The target is a thiamine-binding protein domain-containing protein from Bacteroidota.

Target sequence: MNHKVNLAIQVLPTTEHTHPYEIIDKVIELINQRGYNHMVCPFETVVECSMDEALKLIADIHHECYQYDTQSMLVNIKIHSHKHKDAFIDDKMAKYK

Starting minibinder sequence: DEEEDDLEYQLEIVKKIKKLAKDEGWKPNIRLLDDIINVQIINPKGKGVYYAPVDDDEEEEEE

Predicted starting complex, target first:
């Protein structure tokens, strides 16, 4: 799988003490550090990366969130991919700009 | 036939997600709608209660 996908990821942690927004901020920082083109949205962050990078990012985000006092976590994911071309955020947004 | 190739491609991605979830011990709910894959993961940290569909888990584990 050689083409970029659009990965939308929403993390909804349930914690004992830590405010969930602190954890969500760390997730966004993790995504920023990877250098992928991405868009932070009200409910989720959309990322452009390969499918292998997406799978690793999902796992890394999940493990990062459990470094806090997270008791349970809901992760909602959407993946948009094409067999023969990259999926770009800008292609989805172009007609609204 | 191009449409069939796209479906097979999406199903390969679903297989990769299922493999990751199995290796990590996650319980995913995966839906494929056209060319969008929707995944929901509920992952309790400890031995806490998780919400499960009925009838899947109990009949044979009388242990």
């Amino acid at each position: 799988m050689n083409h970029k996908v659009n990965l939308a990821i929403q993390v909804l942690p349930t914690t004992e003490h830590t405010h969930p927004y602190e954890i969500i901020d760390k997730v966004i920082e993790l995504i920023n550090q990877r250098g992928y083109n991405h868009m932070v949205c009200p409910f989720e962050t959309v990322v452009e990366c390969s499918m292998d990078e997406a799978l690793k990012l999902i796992a890394d985000i999940h493990h990062e969130c459990y470094q806090y006092d997270t008791q349970s976590m809901l992760v909602n994911i959407k993946i948009h991919s094409h067999k023969h071309k990259d999926a770009f955020i800008d292609d989805k947004m172009a007609k609204y700009k | 036939d191009e449409e069939e190739d796209d479906l097979e491609y999406q199903l390969e991605i679903v297989k990769k997600i299922k493999k990751l979830a199995k290796d990590e011990g996650w319980k995913p709910n995966i839906r494929l709608l056209d060319d969008i894959i929707n995944v929901q993961i509920i992952n309790p940290k400890g031995k806490g209660v998780y919400y499960a569909p009925v009838d899947d888990d109990e009949e044979e584990e009388e242990e």

All structures here are computed, and each effect is judged from the predicted interface rather than measured.

## Candidate 1

What do p.Glu2Gln in the binder's helix and p.Ile37Tyr in its second strand do?

They are predicted to impair binding. Gln2 loses a faint contact, while Tyr37 keeps the backbone hydrogen bond to target Ile79 and adds packing there. Despite gains elsewhere, binder Asp5 and Asp35 lose contacts with target Lys83 and His80, possibly the greater cost.

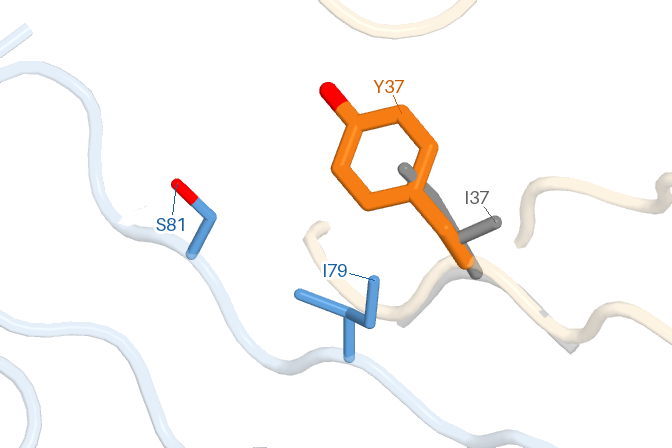
Binder p.Ile37Tyr is shown with the old side chain gray, the new one orange, and target Ile79 and Ser81 blue. The close-ups each come from a single predicted structure, whose polar contacts are dashed; the discussion ignores those that don't recur across predictions.

## Candidate 2

How do p.Asp35Ala in a loop and p.Gln40Asp in the second strand fare?

The predicted effect is strongly negative. The original side chains hydrogen-bond to target His80 and Asn76, respectively. Losing those bonds may matter, but the candidate cannot be placed reliably on the target.

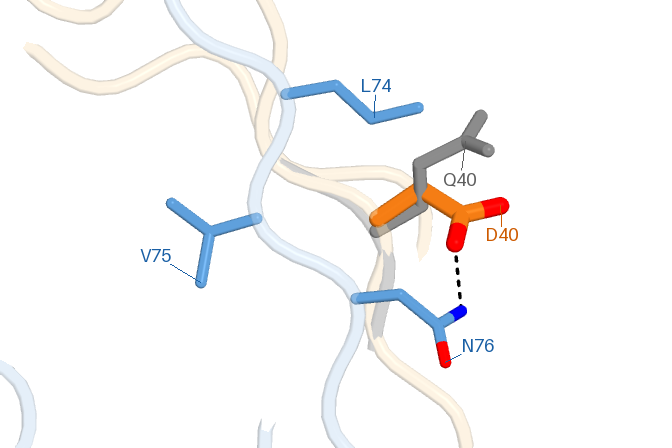
Binder p.Gln40Asp appears with target Leu74, Val75 and Asn76.

## Candidate 3

What follows from p.Ile41Leu and p.Pro44Val, both in the second strand?

The pair is predicted to improve binding and replaces the starting design as the reference for further substitutions. Leu41 keeps the backbone bond to target Val75 and now reaches Ile77, while Val44 rests against target Ser72. Closer packing along the strand may explain their joint gain.

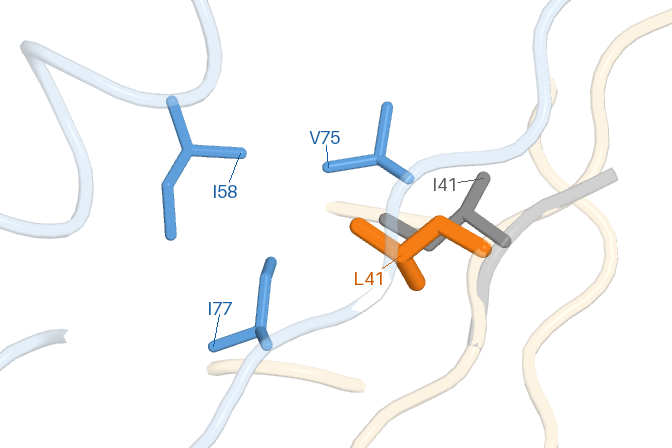
Binder p.Ile41Leu appears with target Ile58, Val75 and Ile77.

## Candidate 4

What happens with p.Val39Ala in the second strand and p.Tyr50Trp in a loop?

They are predicted to diminish binding sharply. Ala39 retains its backbone bond and packing with target Ile77, but offers less nonpolar surface to bury. Trp50 loses the tyrosine's contact with target His62. Either change could be responsible.

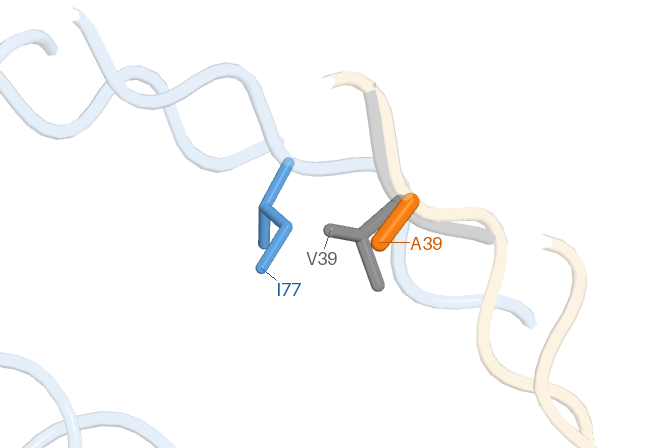
Binder p.Val39Ala appears with target Ile77.

## Candidate 5

How does the helix respond to p.Glu12Asn and p.Glu24Met?

The combination is computed to be unfavorable. Asn12 lets go of target Met1. Met24 lies against target Ala59, His62 and His63 but lacks the glutamate's hydrogen bonds to both histidines, suggesting that this patch prefers a polar partner.

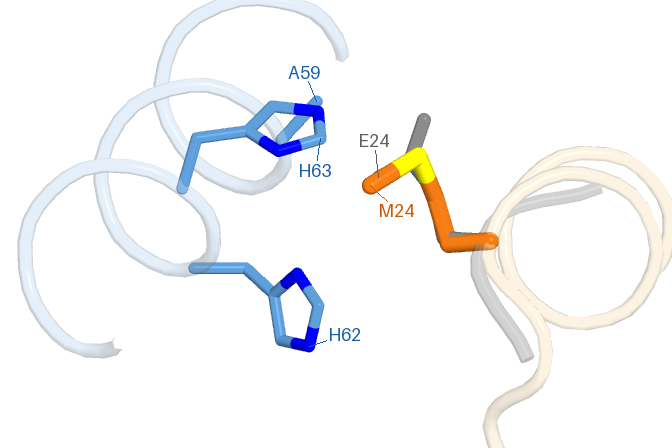
Binder p.Glu24Met appears with target Ala59, His62 and His63.

## Candidate 6

What comes of p.Trp26Ile in a loop and p.Asn43Ser in the second strand?

They are predicted to boost binding and join the reference. Ile26 stays on target His62 but leaves Ile58, and Ser43 preserves the hydrogen bonds to target Tyr66 and Met73. Binder Leu41 now meets target His62, although binder Glu24 and Gln40 lose hydrogen bonds. The smaller side chains may permit a closer fit.

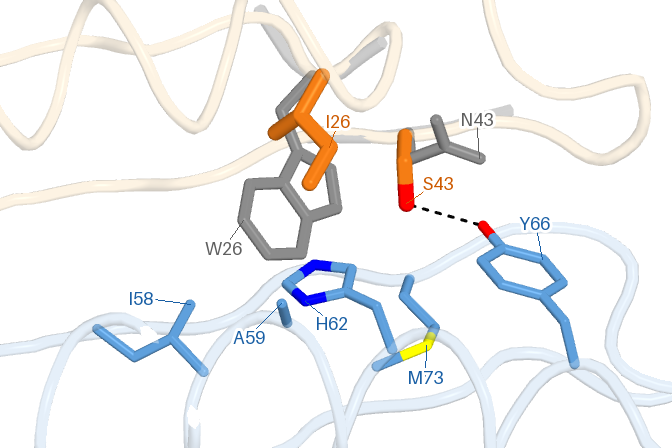
Binder p.Asn43Ser and p.Trp26Ile appear with target Ile58, Ala59, His62, Tyr66 and Met73.

## Candidate 7

What is the effect of p.Asp5Glu in the helix and p.Glu63Gln at the C-terminus?

Predicted binding is essentially unchanged, and the reference stays. Glu5 trades packing and a salt bridge with target Lys83 for a hydrogen bond to His84, apparently an even exchange. Binder position 63 has no lasting contact in either form.

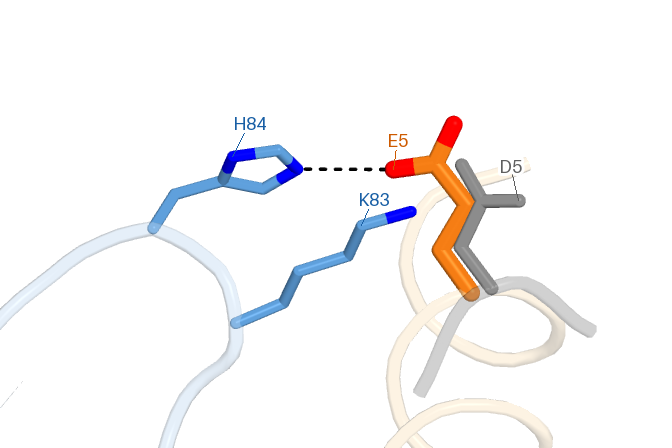
Binder p.Asp5Glu appears with target Lys83 and His84.

## Candidate 8

How do p.Glu12Ala in the helix and p.Ile36Leu in the second strand perform?

Their predicted effect is negative. Position 12 only grazes target Met1 either way, while Leu36 loses the isoleucine's packing against target Lys78 and His80. Leucine's different branching may fit less well, but its effect is not isolated.

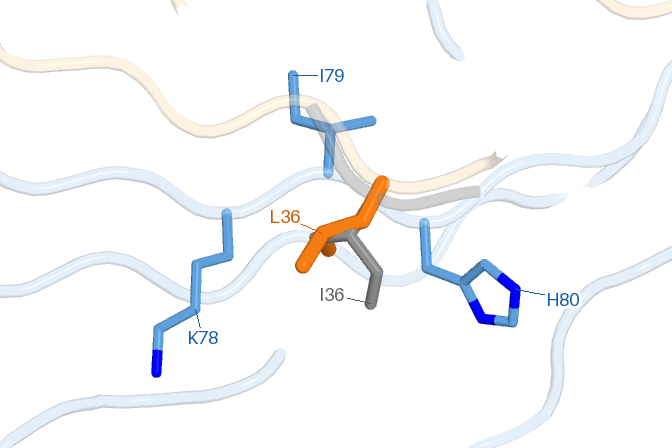
Binder p.Ile36Leu appears with target Lys78, Ile79 and His80.

## Candidate 9

What if p.Asp5Glu and p.Asp6Gln in the helix accompany p.Ile42Thr in the second strand?

The predicted effect is positive, and all three enter the reference. Glu5 again bonds to target His84, and Gln6 gains hydrogen bonds to the backbone of target Ser81 and Lys83. Position 42 remains peripheral, and binder Asp35 loosens from target His80. Since p.Asp5Glu belongs to a neutral pair in candidate 7, the longer amide of Gln6 is a plausible, unproven contributor.

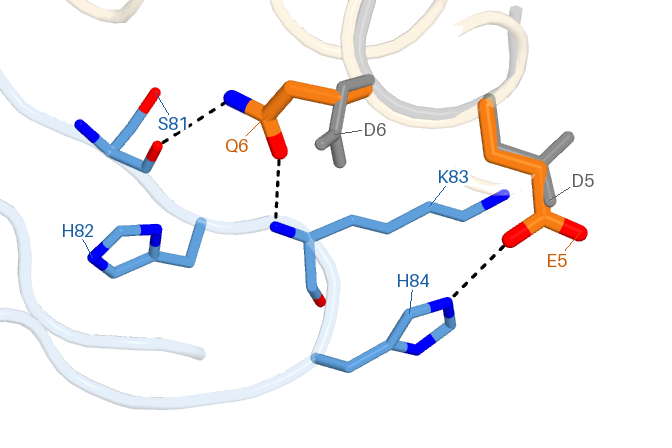
Binder p.Asp5Glu and p.Asp6Gln appear with target Ser81, His82, Lys83 and His84.

## Candidate 10

What results from p.Tyr9Asp in the helix and p.Tyr50Leu in a loop?

They are predicted to impair binding. Asp9 bonds to target Ser81 and still meets Lys83, but gives up the ring's packing against Met1 and His82, a likely cost. Binder Gln6 also loses its bond to target Lys83, while Leu50 merely brushes target His63.

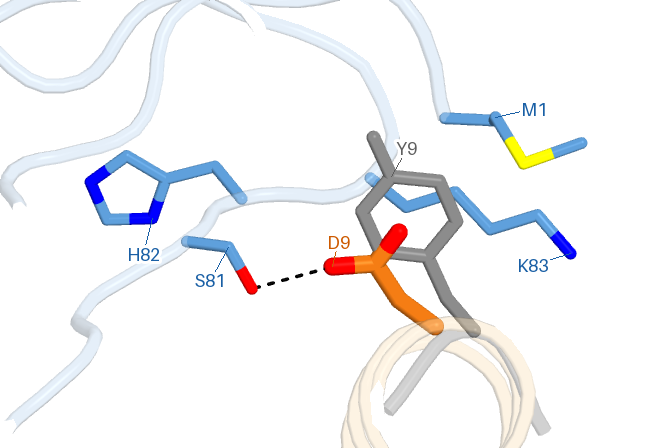
Binder p.Tyr9Asp appears with target Met1, Ser81, His82 and Lys83.

## Candidate 11

How does p.Asn38Glu in the second strand fare with the loop substitutions p.Lys47Val and p.Tyr50Thr?

The set is computed to be neutral and is not kept. Position 38 only skims target Ile77 and Lys78, and neither loop position engages the target steadily, before or after.

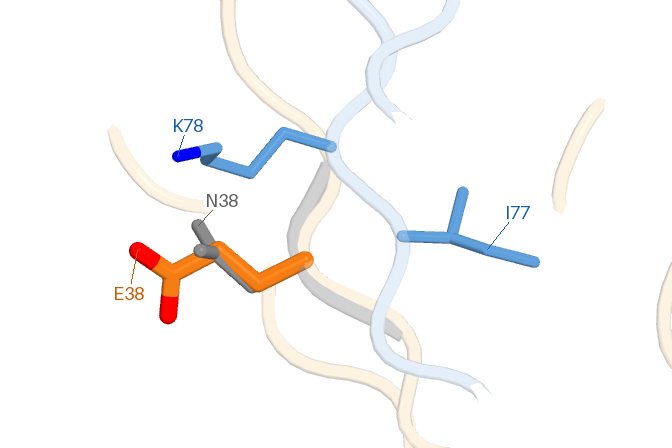
Binder p.Asn38Glu appears with target Ile77 and Lys78.

## Candidate 12

What do p.Asn38Gln and p.Ser43Val do in the second strand?

They are computed to be highly unfavorable. Position 38 stays marginal. Val43 still touches target Tyr66 but loses the hydrogen bonds to it and the backbone pairing with Met73. Replacing a hydroxyl with nonpolar bulk probably unfastens this end of the strand.

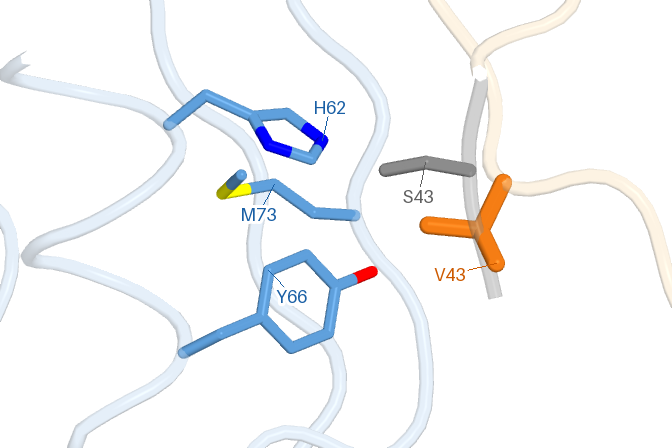
Binder p.Ser43Val appears with target His62, Tyr66 and Met73.

## Candidate 13

What about p.Lys22Leu in the helix and p.Ala52Val in a loop?

Predicted binding holds level, so the reference stands. Neither position makes a stable target contact in either form, and the added nonpolar surface presumably goes unused.

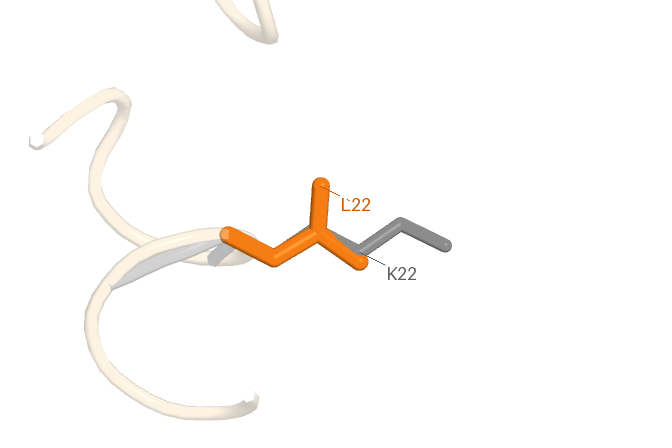
Binder p.Lys22Leu appears with no target residue near enough to draw.

## Candidate 14

What happens when p.Glu12Asp and p.Leu20Ile in the helix join p.Leu41Lys in the second strand?

They are predicted to impair binding severely. In the reference, Glu12 is peripheral, Leu20 lies against target Leu55 and Ile58, and Leu41 against Ile77. A charged lysine probably suits this nonpolar surface poorly, but no dependable bound arrangement emerges to confirm that.

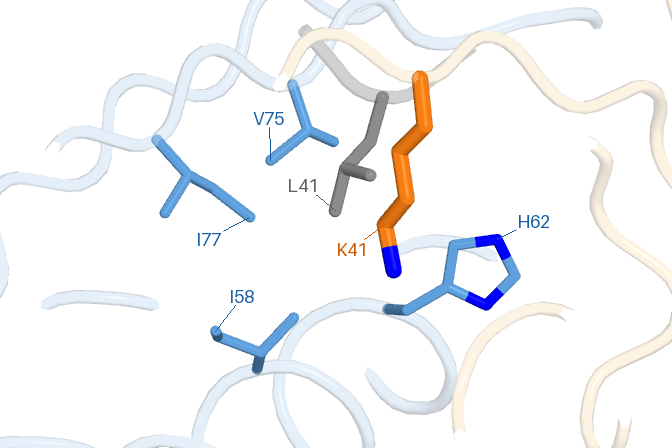
Binder p.Leu41Lys appears with target Ile58, His62, Val75 and Ile77.

## Candidate 15

How do p.Gln40Met and p.Ser43Thr in the second strand combine with p.Tyr50Thr in a loop?

The predicted effect is neutral, and none is retained. Thr43, which also carries a hydroxyl, preserves the bonds to target Tyr66 and Met73. Met40 still covers target Leu74 but lacks the current reference's bond to Asn76. Position 50 remains disengaged.

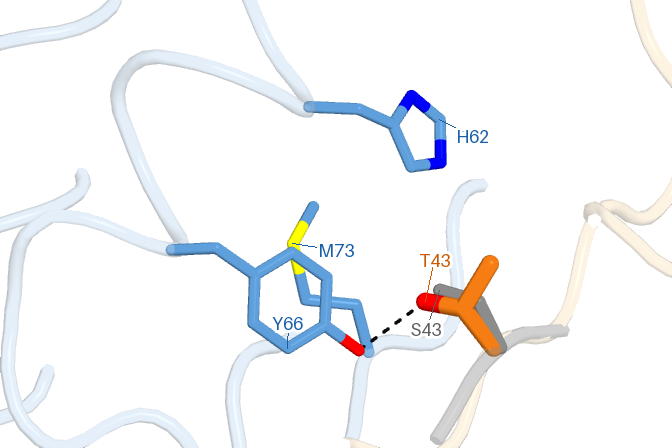
Binder p.Ser43Thr appears with target His62, Tyr66 and Met73.

## Candidate 16

What follows from p.Lys27Arg in the first strand and p.Pro53Glu in a loop?

Binding is predicted to stay much the same, leaving the reference in place. Neither the old nor the new side chains contact the target consistently.

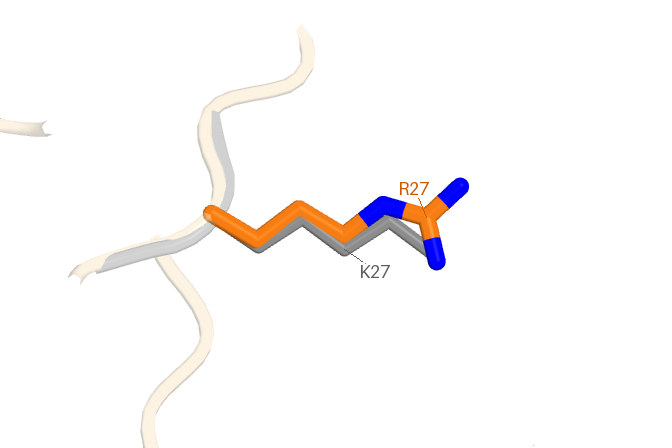
Binder p.Lys27Arg appears with no target residue near enough to draw.

## Candidate 17

What do p.Asp35Gln and p.Ile36Gln do where a loop enters the second strand?

They are computed to make little difference and are not adopted. Position 35 remains marginal. Gln36 loses packing against target Lys78 and His80, while binder Glu5 gains some against target His84. The Ile36 contacts thus seem dispensable here, so their loss may not fully explain candidate 8.

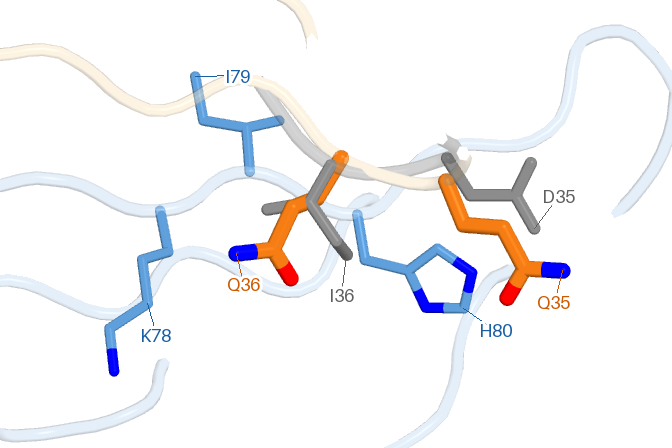
Binder p.Ile36Gln and p.Asp35Gln appear with target Lys78, Ile79 and His80.

## Candidate 18

How does the second strand respond to p.Leu41Phe and p.Ser43Lys?

The pair is predicted to diminish binding. Phe41 spreads across target Ile58, His62, Val75 and Ile77. Lys43 keeps its backbone bonds but loses the side-chain hydrogen bond to target Tyr66. That loss, or crowding by the larger residues, may outweigh the extra packing.

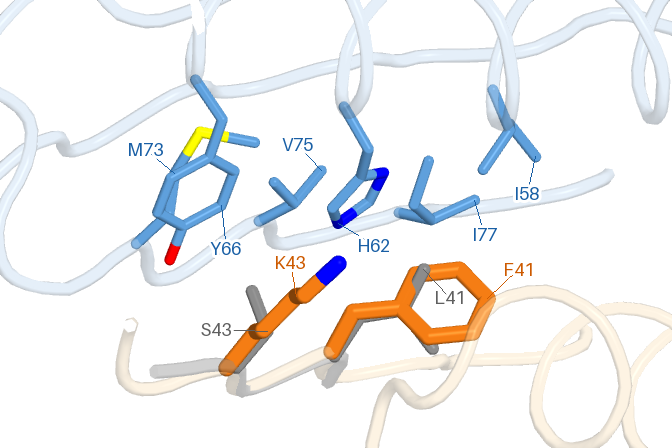
Binder p.Leu41Phe and p.Ser43Lys appear with target Ile58, His62, Tyr66, Met73, Val75 and Ile77.

## Candidate 19

What comes of p.Glu5His in the helix and p.Asp35Ala in a loop?

The predicted effect is strongly negative. In the reference, Glu5 bonds to target His84, while Asp35 makes only glancing contacts. The candidate's placement is too uncertain for contacts to explain the result, though p.Asp35Ala also features in the steep decline of candidate 2.

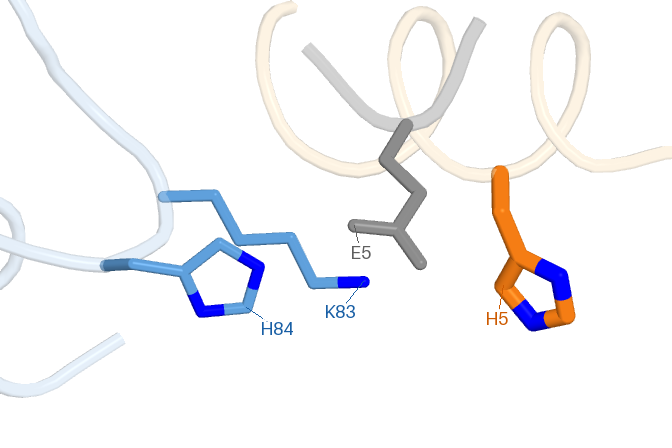
Binder p.Glu5His, overlaid on the reference's pose, appears with target Lys83 and His84.

## The resulting design

Candidate 9 is the best overall and is predicted to bind far better than the starting design, with a confidently modelled interface. It carries p.Asp5Glu, p.Asp6Gln, p.Trp26Ile, p.Ile41Leu, p.Ile42Thr, p.Asn43Ser and p.Pro44Val.

Final sequence: DEEEEQLEYQLEIVKKIKKLAKDEGIKPNIRLLDDIINVQLTSVKGKGVYYAPVDDDEEEEEE

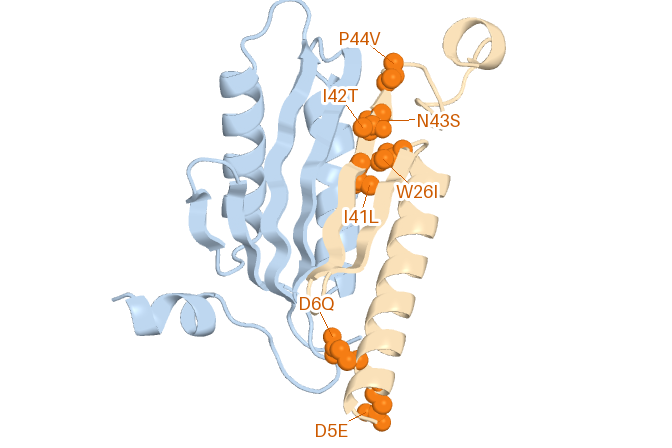
The final complex shows the target in pale blue and the binder in pale orange, with substituted side chains as orange spheres.

## What this target wants

The predictions favor a binder whose backbone at positions 37, 39, 41, 43 and 45 pairs with target Ile79, Ile77, Val75, Met73 and Gln71. Medium-sized nonpolar side chains, Val39 and Leu41, suit target Ile77. Binder position 43 does best with a small hydrogen-bonding residue, such as serine or threonine, facing target Tyr66.

Along the binder's helix, they favor aromatic Tyr9 against target Met1, His82 and Lys83, with Ile13, Lys16 and Leu20 covering target Met1, Met51, Leu55 and Ile58. Polar residues flank this packing: Gln6 reaches the target backbone at Ser81 and Lys83, and Glu24 bonds to target His63.

Because substitutions come in groups, individual warnings remain inferences. The predictions argue against shrinking binder Tyr9 or Val39, placing a charge at 41, using valine or lysine at 43, putting alanine at 35, or replacing Glu12 or Glu24. Changes away from the interface, as at 22, 27, 52 and 53, offer no predicted gain.